Side-chain choices in a minibinder against a bacterial DUF7660 domain-containing protein

The target, possibly one domain of the full protein: MNDYEKKFESLENISEREDFCSFVEALRHDLLNNRDQWENIALSDFLEAMQAWVEDMDGYYTSKGTEIPVQPSWRIFSEILMAARIYE

The starting binder, 65 residues long: MKIRELIKEYIENPERAIERVEKIIKKHPDKEIAFKKIEFALKTVSGLKPEELEELLEKIRKELQ

Predicted structure:
């Protein structure tokens, strides 16, 4: 398992700016290596999915049993990006 | 129609949501991928409490076995 796959498996460990940057690098590698698992590949589709998921995201945190975020964070940003791969 | 839109239409009727999810999974060429997308959309849109969501997902898993 490469380092990018490890970071991809746990977003809860993302707290600092550097963690986010490593996550984005892993996300880029995931697109290159696992393209068939992504629904939203074109930039326009990815941005649409980001917007739609952010509008709906309170449900996600409710379903996890965690507090609904009121402020952005590096972890929240990473969760948005992860969701945008597949939210259709 | 996007999966999230379909789920939003039927959120008011959870029993109907189960039936709709089963239809989507049965029609999809890769059932594992279809299930993961449905699960994610349900988790995001439904606002169900963790116990309720897990109960619904377990019903769906049993139908797929």
């Amino acid at each position: 398992m490469n380092d990018y796959e490890k970071k991809f498996e746990s977003l809860e460990n993302i707290s600092e700016r550097e963690d986010f940057c490593s996550f984005v690098e892993a996300l880029r590698h995931d697109l290159l290596n696992n393209r068939d698992q992504w629904e939203n590949i074109a930039l326009s589709d990815f941005l649409e999915a980001m917007q739609a998921w952010v509008e709906d995201m309170d449900g996600y945190y409710t379903s996890k049993g965690t507090e609904i975020p009121v402020q952005p964070s590096w972890r929240i940003f990473s969760e948005i990006l992860m969701a945008a791969r597949i939210y259709e | 129609m996007k999966i999230r839109e379909l789920i939003k239409e039927y959120i008011e009727n959870p029993e109907r949501a189960i039936e709709r999810v089963e239809k989507i999974i049965k029609k999809h060429p890769d059932k594992e991928i279809a299930f993961k997308k449905i699960e994610f959309a349900l988790k995001t849109v439904s606002g169900l409490k963790p116990e309720e969501l897990e109960e619904l997902l377990e019903k769906i898993r049993k139908e797929l076995q």

The target site combines a largely aromatic patch (Y4, F8, W53, Y60, A83, I86 and Y87), acidic residues including E39, D56 and E88, and a polar stretch around S63. The binder meets it mainly through its N-terminus, helix 1, helix 3 and the loop leading into helix 4. Below, target residues are always marked as such, and all others belong to the binder. Every structure and binding effect here is computed, not measured.

What happens when G47N, L48I and L53V are made together? Loop residue G47 lies lightly against target G59, T62 and S63, the L48 backbone hydrogen-bonds to target S63, and L53 in helix 4 grazes that serine.

Result: Predicted binding is reduced, and the starting design stays. The mutant cannot be placed reliably on the target. The loop may fit poorly with its new side chains, though no single substitution can be blamed.

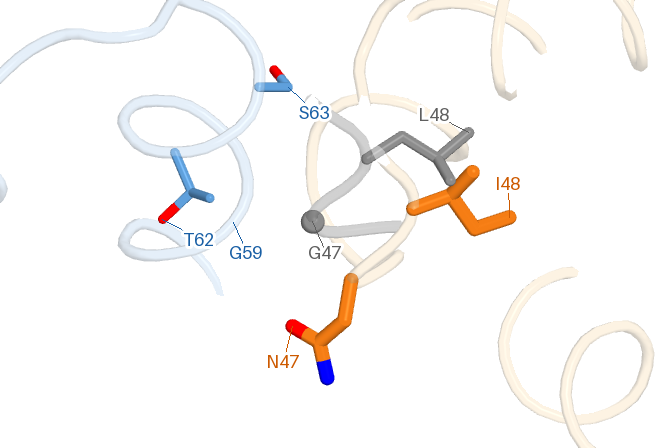
G47N and L48I near target G59, T62 and S63, with old side chains gray, new ones orange and target residues blue. The close-ups each come from a single predicted structure, whose polar contacts are dashed; the discussion ignores those that don't recur across predictions.

How do K8E and P50E fare? K8 in helix 1 forms a salt bridge with target D56, while P50 in helix 4 rests on target S63 and G65.

Result: The mutant underperforms in silico and is set aside. Its position is uncertain, but a glutamate facing target D56 would plausibly turn attraction into repulsion.

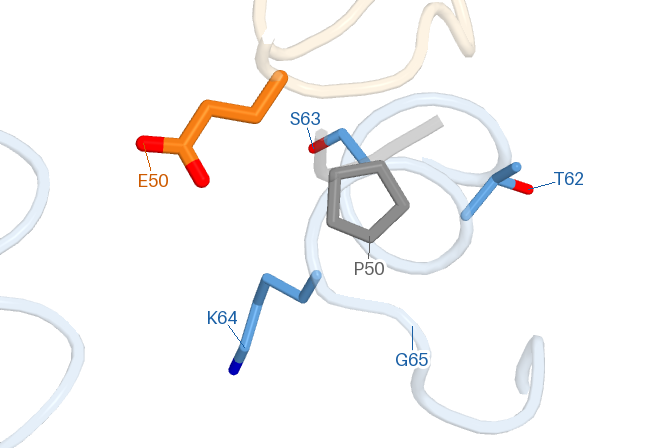
P50E beside target T62, S63, K64 and G65.

What if that proline changes through P50Y, alongside K2H? K2, just ahead of helix 1, leans on target E88.

Result: Computed binding goes down, so neither is kept. No dependable complex emerges. Histidine, being mostly neutral, may suit target E88 less well than lysine, or tyrosine may be awkwardly large.

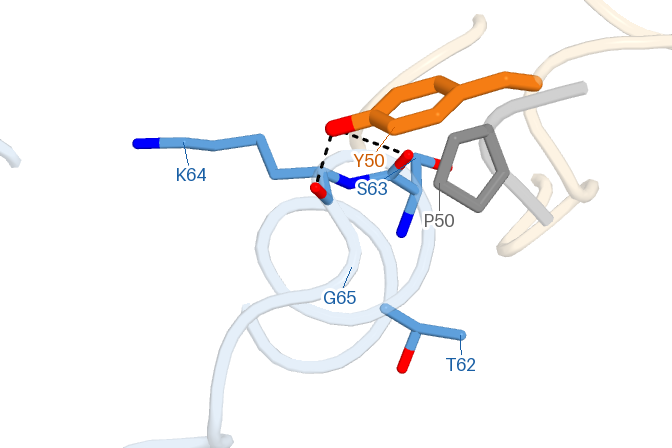
P50Y with target T62 through G65.

What about I3K with G47A? I3 in helix 1 contacts target E88, and their backbones share a hydrogen bond. G47 is the loop glycine near target S63.

Result: Predicted affinity decreases, and the starting design remains the best design so far. Without a reliable structure the cause is open, though both mutants that replace G47 fall behind, hinting that the loop benefits from glycine's small size or flexibility.

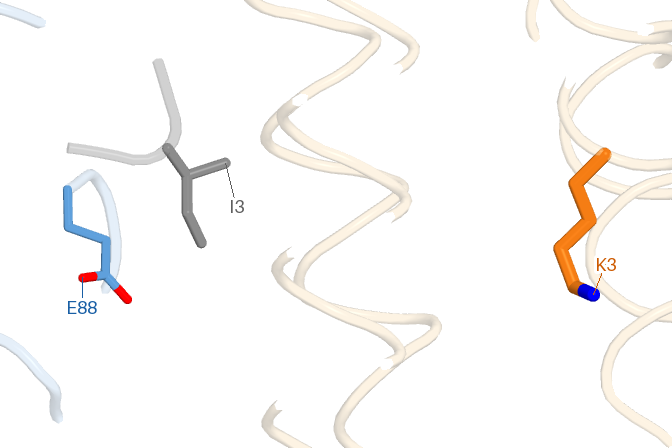
I3K by target E88, with the mutant overlaid on the earlier pose.

What comes of K36Y, K49P and P50E? K36 in helix 3 and K49 in the loop have no lasting target contact, whereas P50 sits against target S63 and G65.

Result: The mutant outperforms the start in silico and becomes the best design so far. Y36 lies against target Y4 and I86, P49 brushes target S63, and E50 makes a backbone hydrogen bond with that serine while contacting target K64. I33 also gains contact with target Y4 and Q37, although the K8 salt bridge and backbone hydrogen bonds from K43 and T44 disappear. Covering more hydrophobic surface is a likely benefit, but the substitutions share the credit. P50E's presence here suggests that K8E was the liability in the earlier pair.

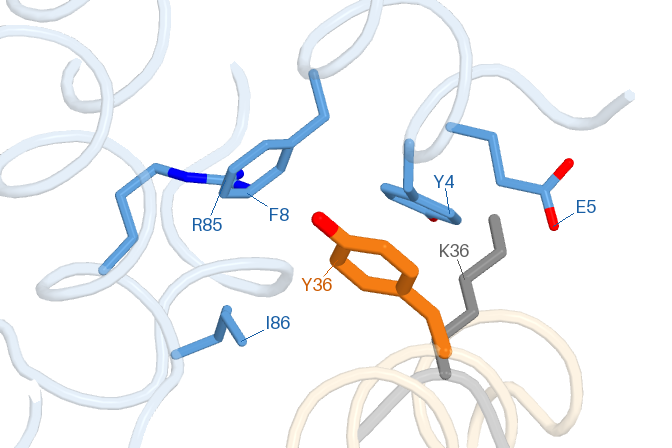
K36Y among target Y4, E5, F8, R85 and I86.

How does this design respond to R4E and E50P? R4 in helix 1 lies along target A52, Y87 and E88 and hydrogen-bonds to the backbone of the last. E50 meets target S63 and K64.

Result: Computed binding goes down sharply, and both are dropped. The binder has no well-defined placement. Negative charge beside target E88 is probably unfavorable, and restoring proline may undo part of the previous gain.

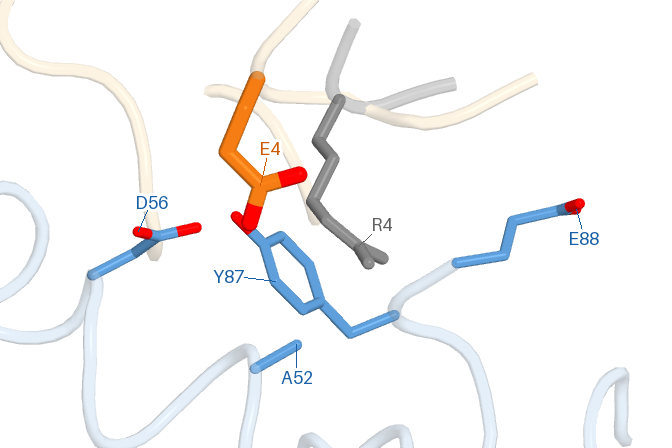
R4E near target A52, D56, Y87 and E88, superimposed on the earlier pose.

Do D30N and I33V change anything? Loop residue D30 skims target Y4, and I33 in helix 3 contacts target Y4 and Q37.

Result: Predicted binding is improved, and both carry forward. N30 and V33 keep the same partners, while H28 gains a hydrogen bond to target E39. Removing a negative charge near an acidic site may help, but the contacts at the substituted positions do not explain the gain.

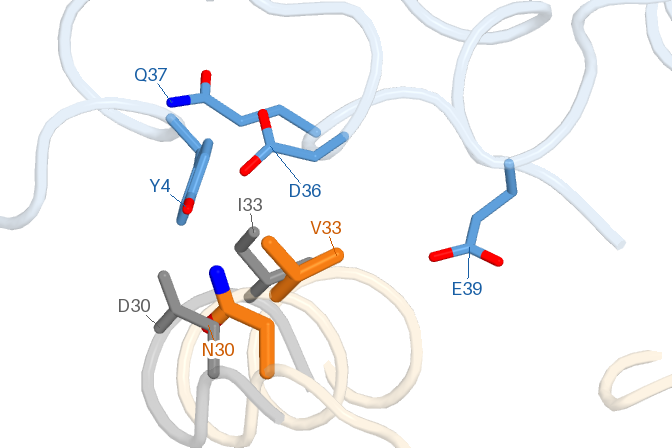
I33V and D30N with target Y4, D36, Q37 and E39.

Where do K2E, V33I and T44N lead? K2 contacts target E88, and V33 meets target Y4 and Q37. T44 in helix 3 hydrogen-bonds to target W53 and nestles among that ring and target D56 and Y87.

Result: Predicted affinity decreases greatly, and the mutant is discarded. With no trustworthy structure, the likely suspects are repulsion between E2 and target E88 and the loss of threonine's compact pairing of hydroxyl and methyl groups.

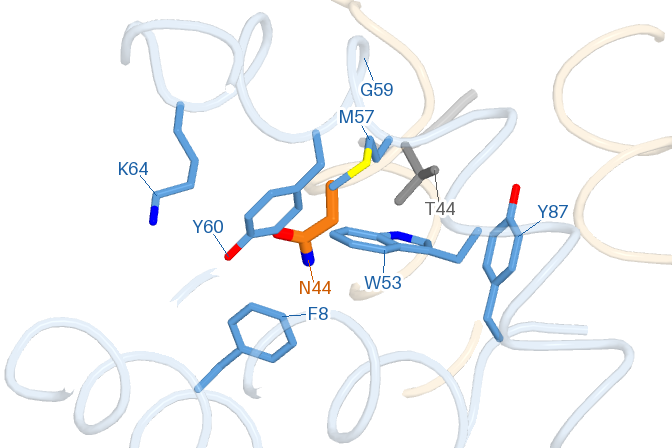
T44N amid target W53, M57, Y60 and Y87, overlaid on the earlier pose.

And A41F, T44E and L53H? A41 in helix 3 sits against target Y87, T44 holds its hydrogen bond to target W53, and L53 just reaches target S63.

Result: This mutant underperforms in silico by a wide margin and is not kept. The binder adopts a different pose, in which E44 hydrogen-bonds to target N2, bonds through its backbone to target S63, and forms a salt bridge with target K64. F41 only grazes target D56 and Y87, and H53 has no stable partner. Added bulk and charge may displace helix 3, at a cost the new polar contacts do not repay.

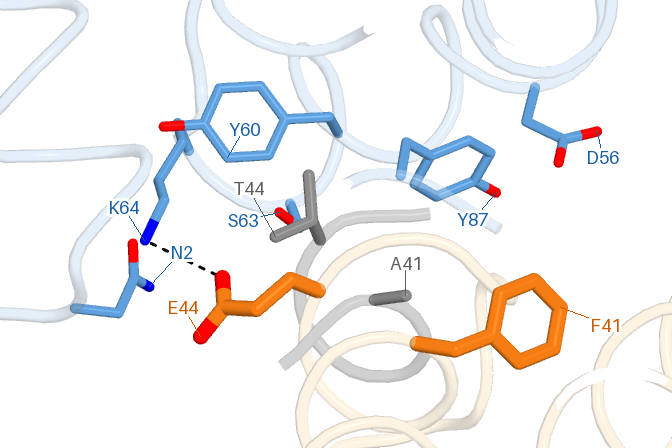
T44E and A41F with target N2, D56, S63, K64 and Y87, the old binder laid onto the new pose.

What do K8E, E39L and F40D do together? K8 now has no steady partner, and binder E39 in helix 3 lies near the like charge of target E5. Its neighbor F40 is surrounded by target F8, W53, Y60, A83, I86 and Y87.

Result: Predicted binding is greatly reduced, so none is retained. The complex is unresolved, but burying aspartate in a hydrophobic pocket would likely outweigh any relief of repulsion at position 39.

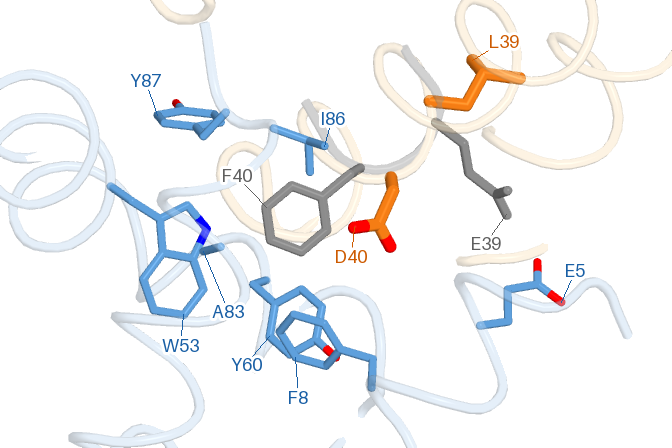
F40D and E39L near target E5, F8, W53, Y60 and I86, placed on the earlier pose.

How about Y36F with F40L? Y36 touches target Y4, E5 and I86, and F40 occupies the pocket just described.

Result: Predicted binding is essentially unchanged, and the best design so far keeps Y36 and F40. F36 retains only target Y4. L40 still meets target Y60, A83, I86 and Y87 but loses target F8 and W53. Hydrophobic character thus appears to matter more at position 40 than an aromatic ring does.

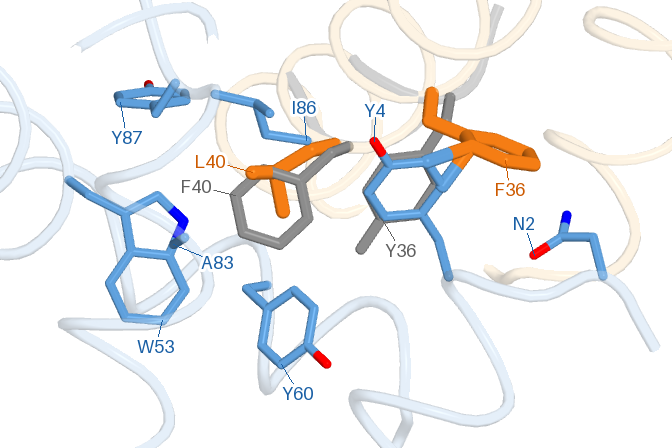
F40L and Y36F among target Y4, W53, Y60, A83, I86 and Y87.

What is the effect of Y36R and L48P? Y36 covers target Y4, E5 and I86, while the L48 backbone bonds to target S63.

Result: Computed binding goes down steeply, and the pair is rejected. No clear binding mode is found. Arginine may be a poor substitute on hydrophobic surface, and proline, which lacks a backbone NH and restricts the chain, could disrupt the loop's hydrogen bond.

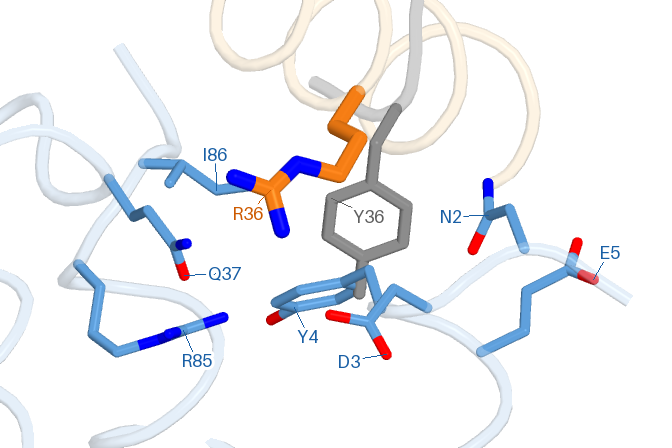
Y36R beside target Y4, E5, R85 and I86.

What follows from I3L, Y36F and F40R? I3 pairs backbones with target E88, Y36 rests on target Y4, E5 and I86, and F40 reaches across the pocket to target F8 and W53.

Result: Predicted affinity decreases, leaving the best design so far in place. L3 and F36 preserve their predecessors' contacts, but R40 keeps only target Y60 and I86. T44 no longer nestles against target W53, and E32 shifts from target Y4 to target N2. Since Y36F is tolerated alongside leucine, the charged residue at 40 is the likeliest cause.

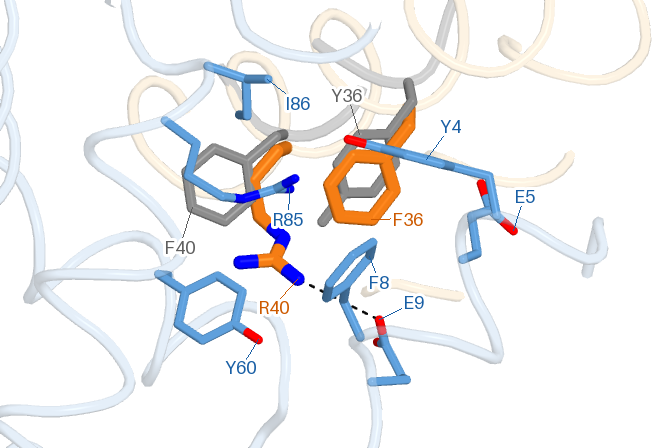
F40R and Y36F with target Y4, E5, F8, Y60 and I86.

How does helix 1 take R4W and K8R? R4 now forms a salt bridge with target E48, contacts target A52, Y87 and E88, and hydrogen-bonds to the backbone of target E88. K8 has no persistent contact.

Result: The mutant heavily underperforms in silico and is dropped. Its placement is unreliable. K8R conserves charge, so suspicion falls on tryptophan, which cannot replace arginine's salt bridge.

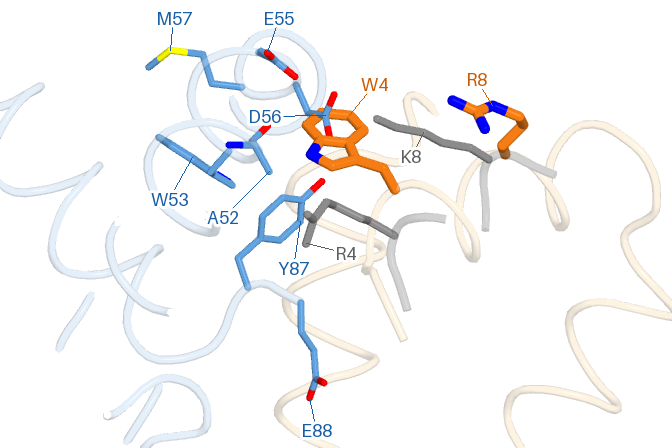
R4W and K8R near target A52, D56, Y87 and E88, overlaid on the earlier pose.

What does pairing Y36W with F40G bring? Y36 lies over target Y4, E5 and I86, one helical turn from F40 in the aromatic pocket.

Result: Predicted binding is strongly reduced, and neither is adopted. There is no convincing complex to inspect, but glycine would leave the pocket empty and could destabilize helix 3. A larger ring nearby apparently does not compensate.

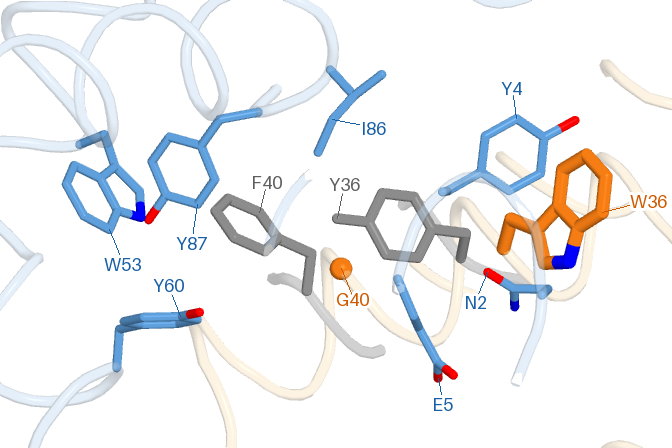
F40G and Y36W with target Y4, W53, Y60, I86 and Y87, superimposed on the earlier pose.

What of R4W with E32M and Y36V? R4 engages target E48, A52, Y87 and E88, E32 in helix 3 touches target Y4, and Y36 spans target Y4, E5 and I86.

Result: Predicted affinity again decreases steeply, and the best design so far stands. The binding mode is uncertain. A second large loss with R4W supports a role for arginine, though the smaller valine at 36 could also contribute.

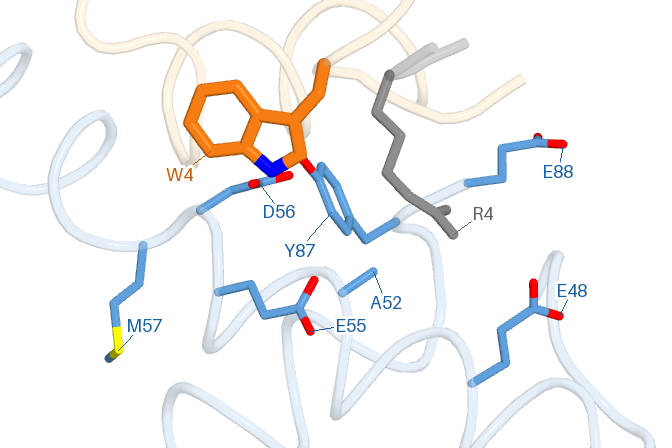
R4W beside target E48, A52, Y87 and E88, laid onto the earlier pose.

How do V33F and K43R, both in helix 3, compare? V33 contacts target Y4 and Q37, and K43 lies along target Y60 and S63.

Result: Computed binding goes up, making this the best design so far. F33 keeps valine's partners and also reaches target W38 and I86. R43 keeps lysine's contacts and adds a hydrogen bond to target S63, while H28 loses its bond to target E39. Broader hydrophobic coverage, the new hydrogen bond or both could account for the gain.

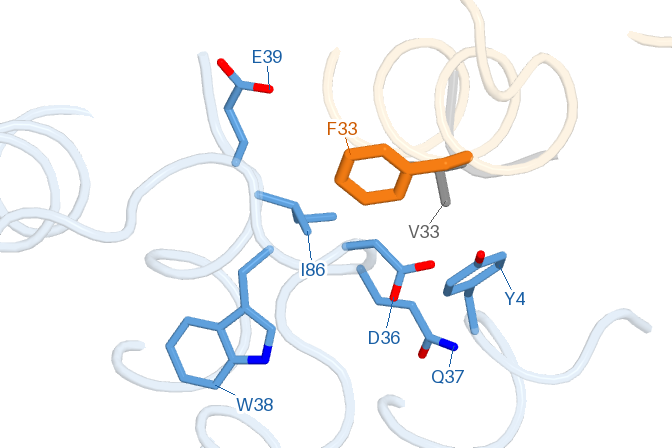
V33F among target Y4, Q37, W38 and I86.

What happens with Y36R, K37Q and E50K? Y36 sits on target Y4 and I86, K37 in helix 3 forms salt bridges with target E39 and E88, and E50 now only brushes target S63.

Result: Predicted binding is much reduced, and none is carried forward. The mutant has no dependable pose. Neutral glutamine cannot maintain the salt bridges, and Y36R features in another large loss, so either may be responsible.

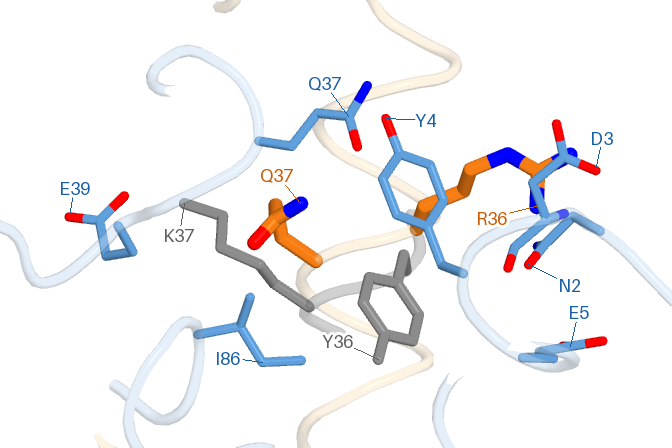
K37Q and Y36R near target Y4, Q37, E39 and I86, overlaid on the earlier pose.

The best design overall carries D30N, I33F, K36Y, K43R, K49P and P50E relative to the start, which it far outperforms in silico, and its interface is predicted with confidence.

Its sequence: MKIRELIKEYIENPERAIERVEKIIKKHPNKEFAFYKIEFALRTVSGLPEEELEELLEKIRKELQ

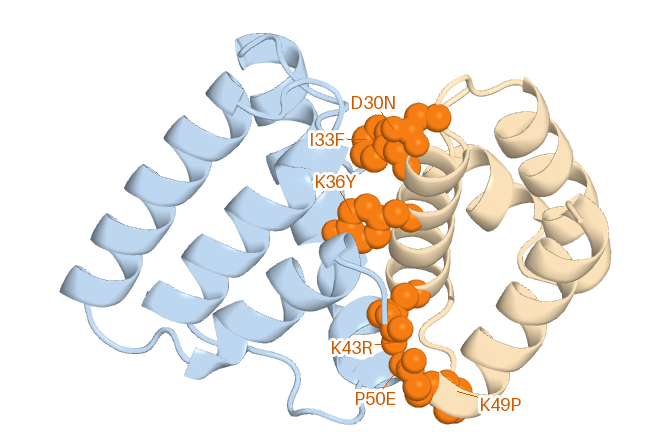
The whole final complex, with the target pale blue, the binder pale orange and side chains that differ from the start as orange spheres.

What, then, does this target want from a binder? The predictions favor a hydrophobic face on helix 3. Phenylalanine or leucine suits position 40, in the pocket by target Y60, A83, I86 and Y87, and aromatic rings at 33 and 36 cover target Y4 and I86. Compact A41 and T44 complete that face, with threonine hydrogen-bonding to target W53.

Around it, the predictions favor positive side chains opposite the acids: R4 by target E48, K37 by target E39 and E88, and K8 by target D56, a bridge that comes and goes but is present in the final design. The backbones of I3 and R4 hold target E88, while R43 and the L48 backbone hold target S63.

The choices to avoid appear to be charge or glycine at 40, acids at 2, 4 and 8, tryptophan at 4, arginine at 36, loss of the charge at 37, larger residues at 41 and 44, and changes to G47 or L48. Because every mutant combines substitutions, each of these preferences remains an inference.